The target was a bacterial carrier domain-containing protein, possibly a single domain of a longer chain. Its site was a largely helical, hydrophobic patch with a few polar side chains and flanking loops. The binder was a nanobody (VHH). All structures and outcomes here were computed rather than measured, and real binding may differ.

Target sequence: MKDKVIEILKDNRPDIDDVENAELVEDGLLDSFDIVTLVSEFDKAFGISIDGADITPDNFNTVEAIVEMLKKNGAK

Starting nanobody: QVQLQESGGGLVQAGGSLRLSCTTSGFTPGIYVNSWFRQAPGEEREFVGAIISYGPFTDYADSVKGRFTISRDNAKNTFYLQMNSLKTEDTAVYYCARAVPTARGEHEYVWGQGTQVTVSS

Folding the sequences together gives this model.
């Protein structure tokens, strides 16, 4: 799961260095357009539908936070 | 058919406040980026800010950060731009827009007609 999240992040934003250790939201690396794209890509990749209430800055701030949010929404 | 309609534009003195509204209709349920843009005469259209249709995710241009606030009321199919501490350089036609993902990394915008905001000194 983590490796796939990293792959999707790199495909969407190849300009972000070291995504695995980044503060994606706190450091301003992702914007609202990135978030909408990522939600669509994660839904497709994991066969889920992310609850809109889970689309928060905290849940998208790190790869670890994204992974935990995806598990909450039924990803394996 | 999908539509966006701005309202609330007008003439305001520098230092004043104004609230714009954007009413959406005809869209299917889904995730969208609700955005505000502005265009001054002779300038390119400039991003002002955005709020996604779910959750508390917002973005603002540096030039308006701290002065402008975007909010939404999904029950009314409306999102807002609260503009405070207005400056003459904020004078522009303000457009609301909604971005829809169409292909990998791409979005299409649906635009409103625009509303004039004029800030006088």
């Amino acid at each position: 799961m983590k490796d796939k999240v990293i792959e999707i992040l790199k495909d969407n934003r190849p300009d972000i260095d070291d995504v695995e250790n980044a503060e994606l939201v706190e450091d301003g690396l992702l914007d609202s357009f990135d978030i909408v794209t990522l939600v669509s890509e994660f839904d497709k990749a994991f066969g889920i539908s992310i609850d809109g209430a889970d689309i928060t800055p905290d849940n998208f701030n790190t790869v670890e936070a994204i992974v935990e949010m995806l598990k909450k929404n039924g990803a394996k | 058919q999908v539509q966006l309609q701005e309202s609330g534009g007008g003439l305001v003195q520098a230092g004043g406040s104004l609230r714009l509204s954007c009413t959406t209709s005809g869209f299917t349920p889904g995730i969208y980026v609700n955005s505000w843009f502005r265009q001054a005469p002779g300038e390119e259209r400039e991003f002002v800010g955005a709020i996604i249709s779910y959750g508390p995710f917002t973005d603002y241009a540096d030039s308006v950060k701290g002065r402008f606030t975007i909010s939404r009321d999904n029950a009314k199919n409306t999102f807002y731009l609260q503009m405070n501490s207005l400056k003459t350089e904020d004078t522009a036609v303000y457009y609301c827009a909604r971005a829809v993902p169409t292909a990998r990394g791409e979005h299409e915008y649906v635009w409103g007609q625009g509303t004039q905001v004029t800030v006088s000194s």

Numbering is sequential along each chain and follows no antibody scheme. At the start, the binder's I31 and V33 in CDR1 and I52 in CDR2 covered the target helix carrying S32, F33, I35 and V36. Also in CDR2, D59 hydrogen-bonded to target S32, F57 lay against target V25, I35, T56 and P57, and Y54 and P56 met target G52 and T56, respectively. From CDR3, A99, H107 and Y109 gathered around target F33, P101 rested on target V36, and R104 formed a salt bridge with target D11. Each design added mutations to the incumbent, the best binder up to that point.

## Design 1: Y32P and Y109V

Y32P and Y109V were assessed together, and the binder was predicted to underperform the incumbent. Binder Y32 had made no steady contact, while Y109 had leaned on target F33. The variant could not be placed reliably on the target. Valine may have been too short to reach the ring, or proline may have distorted CDR1.

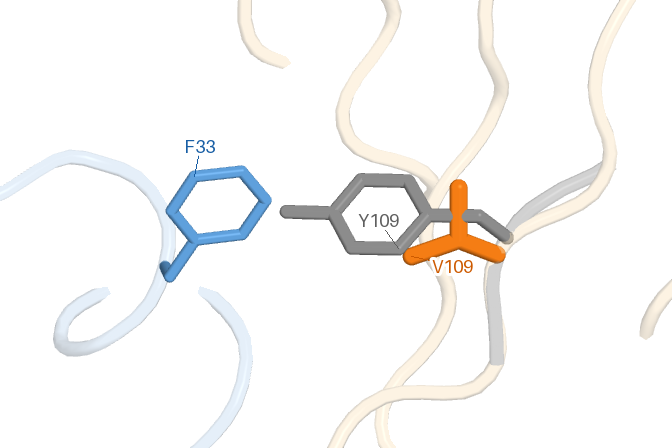
Y109V beside target F33, with the old side chain in gray, the new one in orange and the target in blue. Throughout, dashed lines are the polar contacts of just the one model drawn; the discussion ignores those that don't recur across predictions.

## Design 2: I31W and I52Y

The pair I31W and I52Y weakened predicted affinity. Both isoleucines had touched target V36, and binder I52 had also reached target S32 and I35. No dependable pose emerged with the aromatic replacements, which plausibly needed more room than the helix face allowed.

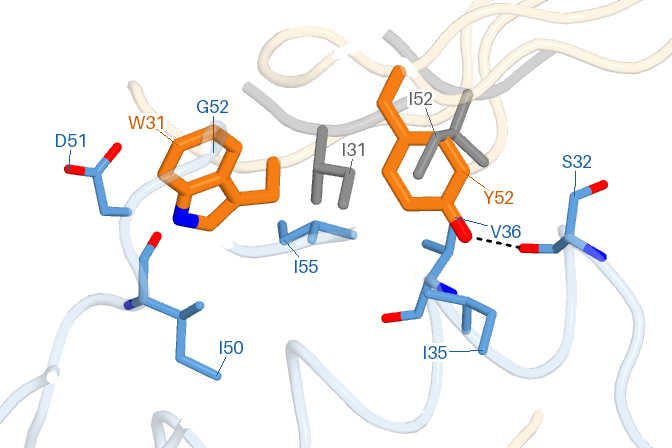
I31W and I52Y with target residues including S32, I35, V36 and I55.

## Design 3: A50N and H107L

In silico, A50N with H107L left affinity about the same. Binder N50 turned a glancing contact with target S32 into a hydrogen bond, and L107 sat against target F33 as the histidine had. Meanwhile, binder P56 lost its contact with target T56. Gain and loss may have cancelled, and neither mutation was kept.

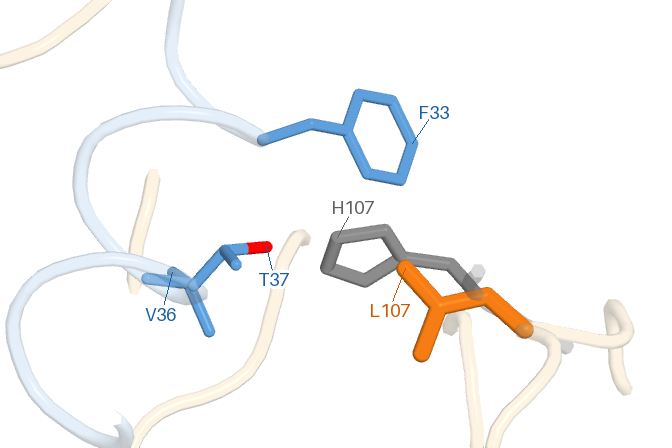
H107L with target F33, V36 and T37.

## Design 4: V33W and P56F

The modelled affinity of the V33W and P56F variant sank below the incumbent's. Binder V33 had nestled among target S32, F33 and V36, and P56 had met target T56. The new contacts could not be determined with confidence. Tryptophan may have crowded the helix, or losing the rigid proline may have reshaped CDR2.

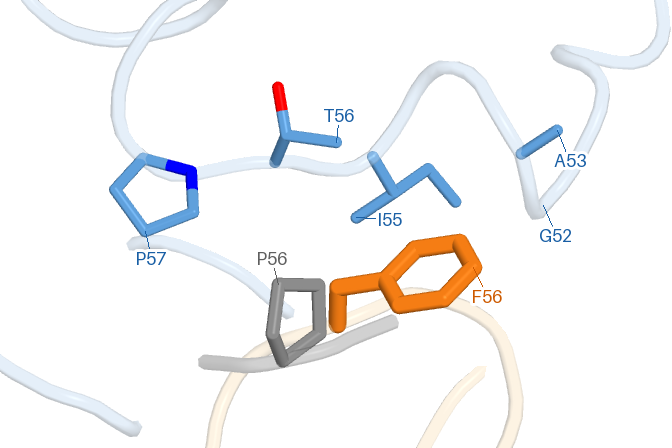
P56F with target G52, A53, I55, T56 and P57.

## Design 5: D59G

Predicted affinity for the D59G variant went down. The aspartate had rested against target D31 and S32, hydrogen-bonding to both the backbone and the side chain of the serine. Glycine has no side chain to do this, and the binder no longer had a well-defined pose. As a single mutation, this was good evidence that D59 served as a polar anchor.

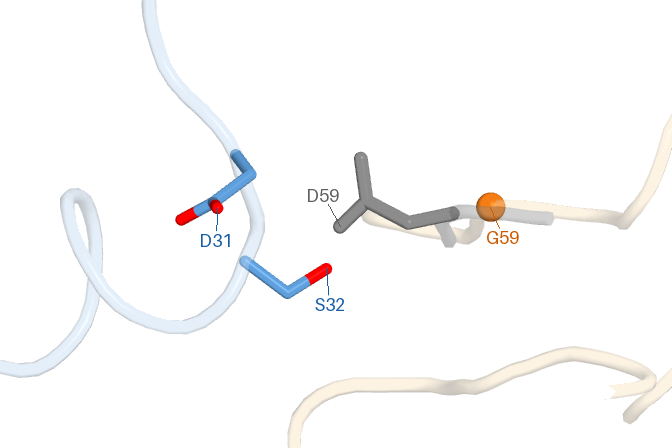
D59G with target D31 and S32.

## Design 6: I31W and V33D

In this model, I31W with V33D appeared to leave the binder worse at binding the target. Both original residues had covered target V36, with binder V33 also meeting target S32 and F33. The variant's placement was uncertain. Burying a carboxylate against hydrophobic side chains is usually costly, although the bulky tryptophan could also have been responsible.

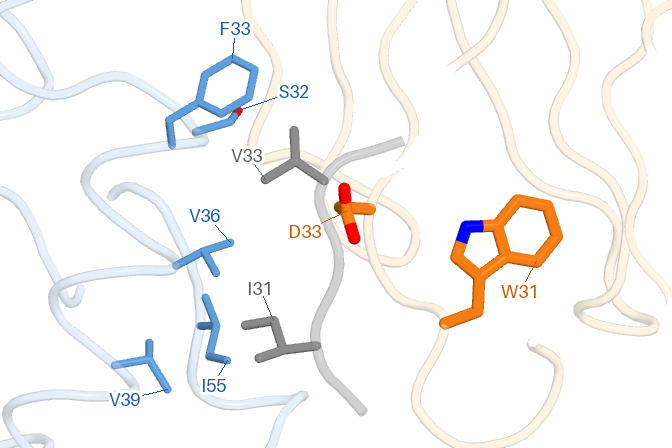
V33D and I31W laid onto the earlier design's pose, with target S32, F33, V36, V39 and I55.

## Design 7: V33E and Y109K

With V33E and Y109K, the binder was computed to underperform the incumbent. The valine and tyrosine had both helped enclose target F33, and no trustworthy arrangement was found without them. Two flexible, charged side chains probably made a poor replacement for that nonpolar enclosure.

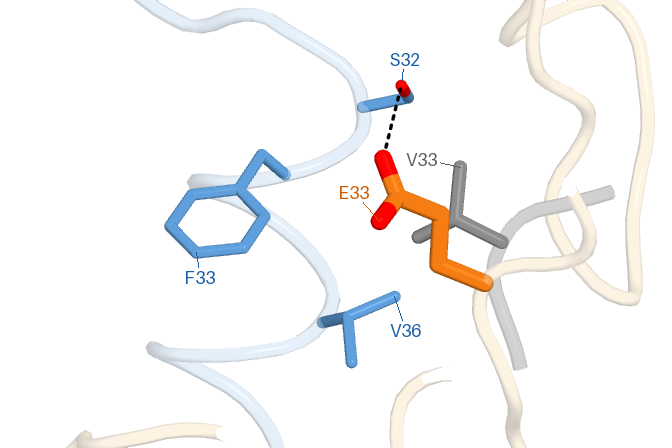
V33E with target S32, F33 and V36.

## Design 8: T58N

T58N left predicted affinity essentially as it was. Threonine and asparagine alike only grazed target S32, which suggested a peripheral position. Binder I31 picked up a contact with target I55 without evident benefit, and the mutation was not carried forward.

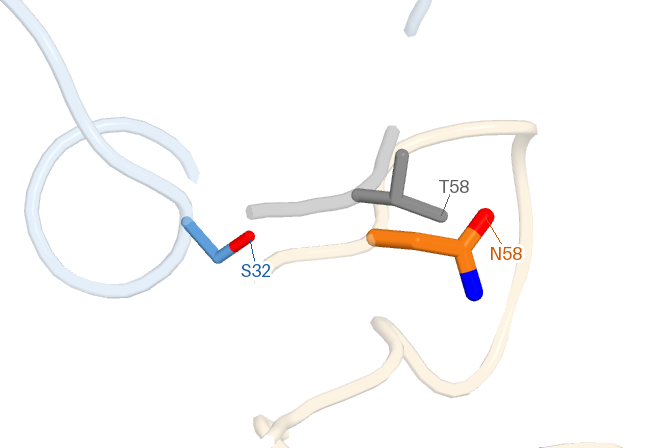
T58N with target S32.

## Design 9: I52V and D59G

In silico, I52V with D59G lowered affinity. The mutations shortened a side chain that had fitted against target S32, I35 and V36 and removed the carboxylate that had bonded to target S32. No reliable complex resulted. D59G had already done harm alone, so little could be concluded about the valine.

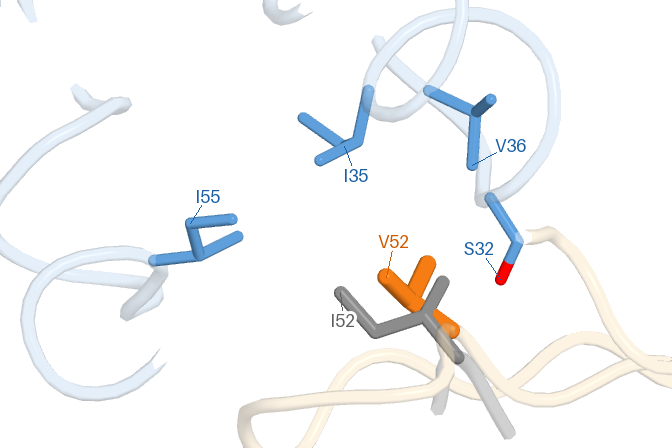
I52V with target S32, I35, V36 and I55.

## Design 10: Y54F and D59Y

The expected affinity of the Y54F and D59Y variant fell below the incumbent's. Binder Y54 had lain on target G52 and D59 had held target S32, but the variant's pose was too uncertain to read. Phenylalanine only removed a hydroxyl, so exchanging the compact aspartate for a large ring seemed the likelier cause.

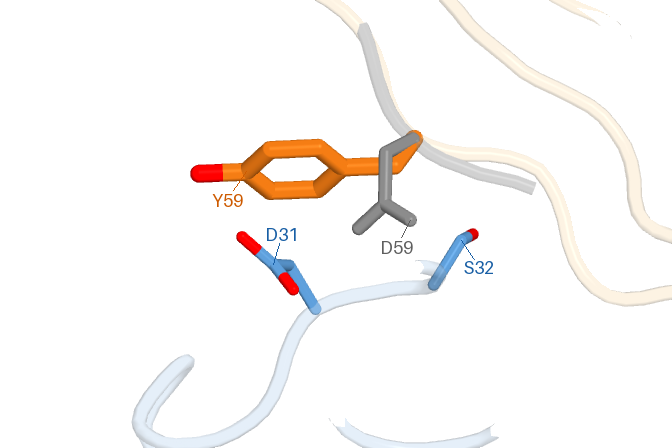
D59Y laid onto the earlier design's pose, with target D31 and S32.

## Design 11: F57I and D59Y

Predicted affinity for the F57I and D59Y variant dropped. The ring of binder F57 had spanned target V25, I35, T56 and P57, a breadth that isoleucine might struggle to cover. The aspartate's bonds to target S32 were removed at the same time, and the binder found no convincing position. The two effects could not be separated.

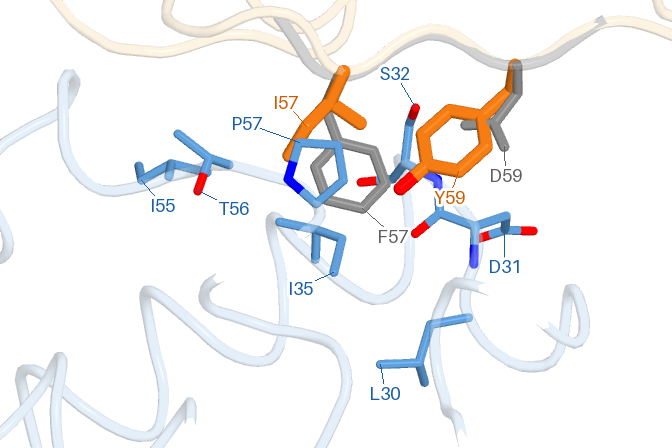
F57I and D59Y laid onto the earlier design's pose, with target residues including D31, S32, I35, T56 and P57.

## Design 12: I52H and A99M

In this model, I52H with A99M appeared to make binding worse. Binder I52 had sat on target S32, I35 and V36, and A99 against target F33. The variant gave no clear pose. Histidine may have been too polar for the helix face, or methionine too long for the space beside the ring. The starting nanobody remained the incumbent.

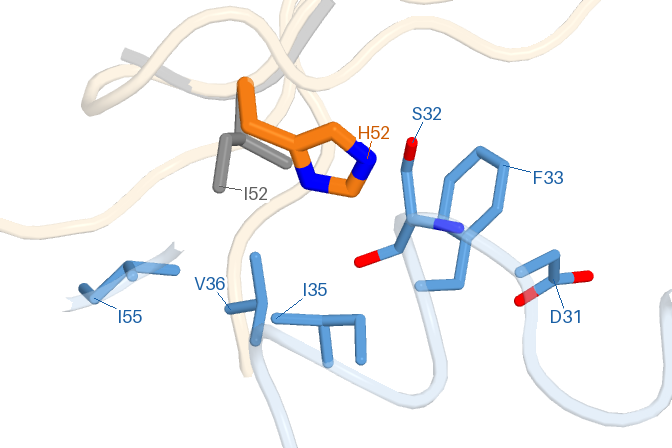
I52H laid onto the earlier design's pose, with target residues including S32, F33, I35 and V36.

## Design 13: G55A and P101L

Assessed with G55A and P101L, the binder was predicted to outperform the incumbent by a wide margin. Binder G55 had only skimmed target G52 and I55, whereas the alanine's methyl group settled against target I55. Binder P101 had rested on target V36, while leucine merely brushed target V36, T37 and S40. Elsewhere, binder P56 gained a contact with target A53, H107 hydrogen-bonded to the backbone of target F33, and Y54 came away from target G52.

The methyl may have filled a small hydrophobic gap, and removing proline may have let CDR3 adjust, but neither mutation was tested alone. Both passed into the new incumbent.

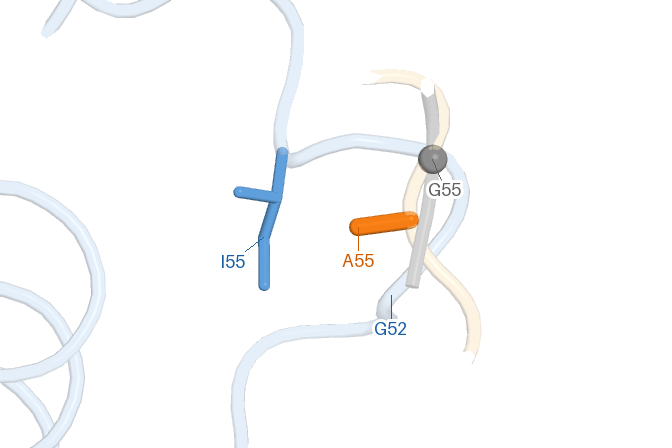
G55A with target G52 and I55.

## Design 14: T58E

T58E left expected affinity about where it stood. Glutamate, like threonine, made only a faint contact with target S32, although binder L101 now settled onto target V36. Together with T58N, this suggested that binder position 58 tolerated different polar residues without contributing much. The incumbent kept its threonine.

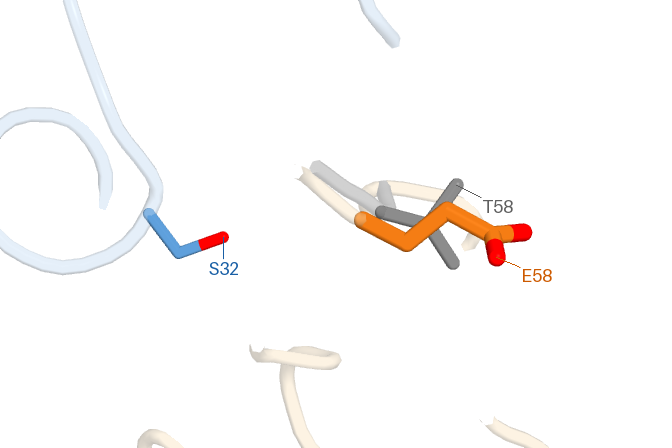
T58E with target S32.

## Design 15: I31L and Y109F

In silico, I31L with Y109F raised affinity greatly. In the incumbent, binder I31 had only lightly touched target V36, V39 and I55, and leucine fitted against all of them. Binder F109 stayed on target F33, as tyrosine had. New packing also appeared between the binder's framework residue F47 and target F33, binder F57 and target I55, and binder D59 and target S32.

Leucine branches farther from the backbone than isoleucine, which may have suited this patch, while losing the hydroxyl may have tightened the aromatic cluster. The credit could not be divided, and both mutations were carried forward.

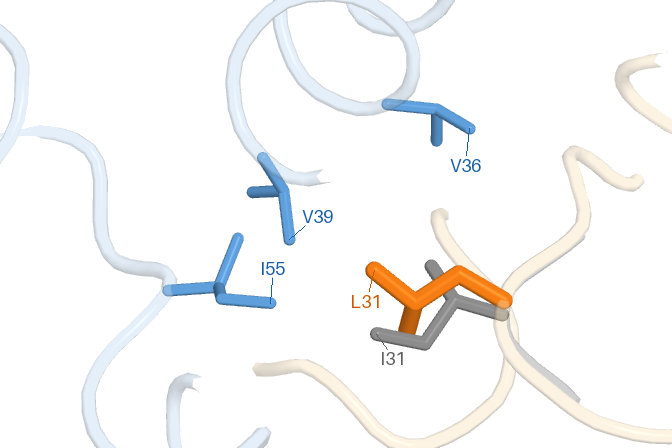
I31L with target V36, V39 and I55.

## Design 16: L101T

The L101T variant's computed affinity sank below the incumbent's. By this stage binder L101 lay against target V36, whereas threonine only grazed target V36 and T37. Binder H107 also lost its packing on target V36 and its hydrogen bonds to target T37 and the F33 backbone. Leucine therefore seemed both to cover the helix and to help position the histidine, and it was retained.

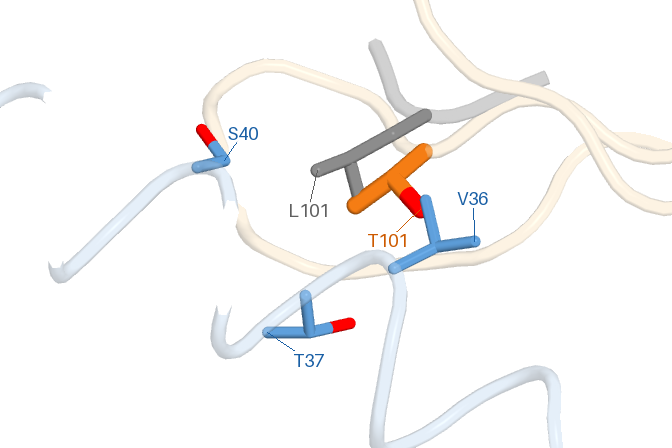
L101T with target V36, T37 and S40.

## Design 17: Y54K

Predicted affinity for the Y54K variant went up. Binder Y54 no longer had a steady partner, and lysine came only into slight contact with target G52 and A53, so the contacts did not explain the gain. A positive charge may have complemented the acidic target from a distance, although no salt bridge appeared. This variant became the incumbent.

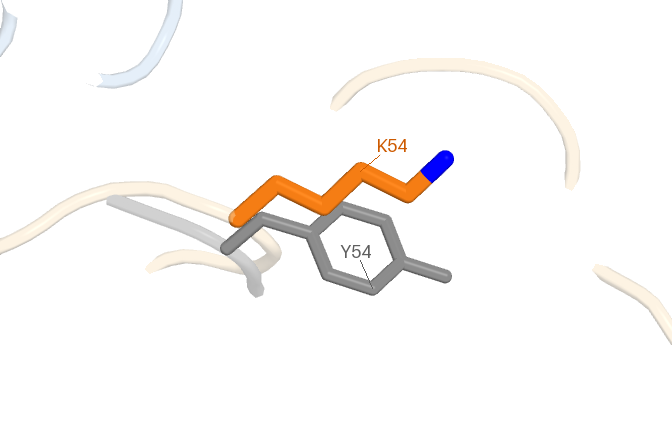
Y54K, with no target residue close enough to be drawn.

## Design 18: D59Y

In this model, D59Y appeared to leave the binder worse at binding the target. Tyrosine kept the contact with target D31 and hydrogen-bonded to the backbone of target G28, but gave up the aspartate's packing and hydrogen bonds at target S32. The new bond apparently did not compensate, in agreement with the anchoring role inferred from D59G. The aspartate stayed.

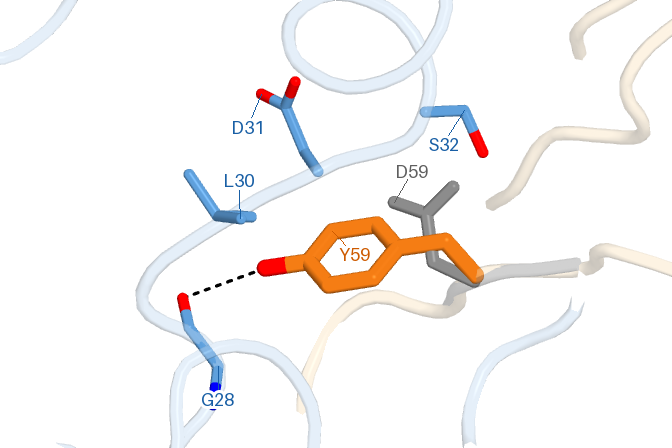
D59Y with target G28, L30, D31 and S32.

## The resulting binder

The best overall was design 17, which carried I31L, Y54K, G55A, P101L and Y109F. It was predicted to bind far better than the starting nanobody, and its interface was modelled with confidence.

Final nanobody: QVQLQESGGGLVQAGGSLRLSCTTSGFTPGLYVNSWFRQAPGEEREFVGAIISKAPFTDYADSVKGRFTISRDNAKNTFYLQMNSLKTEDTAVYYCARAVLTARGEHEFVWGQGTQVTVSS

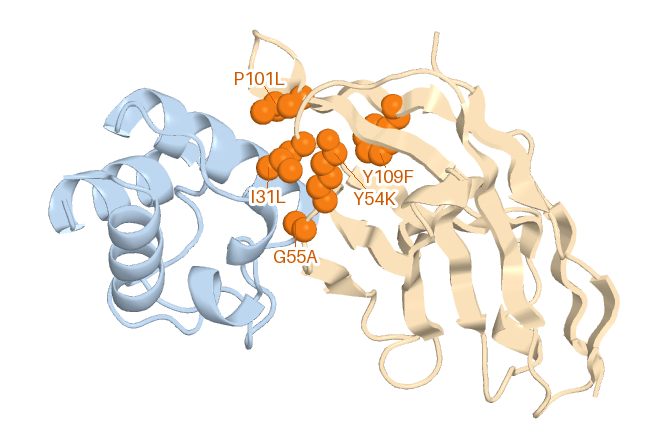
The whole final complex, with the target in pale blue, the binder in pale orange and the side chains that differ from the start as orange spheres.

## What the target wanted

The predictions favored closely fitted hydrophobic side chains beside a polar anchor, binder D59 on target S32. Aliphatic residues at binder L31, V33, I52 and L101 covered the helix around target V36. Binder F47, F109 and the small A99 enclosed target F33, with H107 adding hydrogen bonds to that residue's backbone and to target T37. The binder's compact A55 and P56 and broad F57 covered target A53 and I55 through P57. At the binder's rim, lysine was preferred to tyrosine at position 54, while position 58 accepted either polar replacement. The starting salt bridge from binder R104 was absent from the final interface.

The clearest changes to avoid, each tested alone, were replacing binder D59 with glycine or tyrosine and L101 with threonine. Paired mutations also argued, less directly, against large rings at binder positions 31, 33 and 52 and against charges at 33 and 109. The largest predicted gains came from modest changes in nonpolar shape that left the aspartate anchor intact.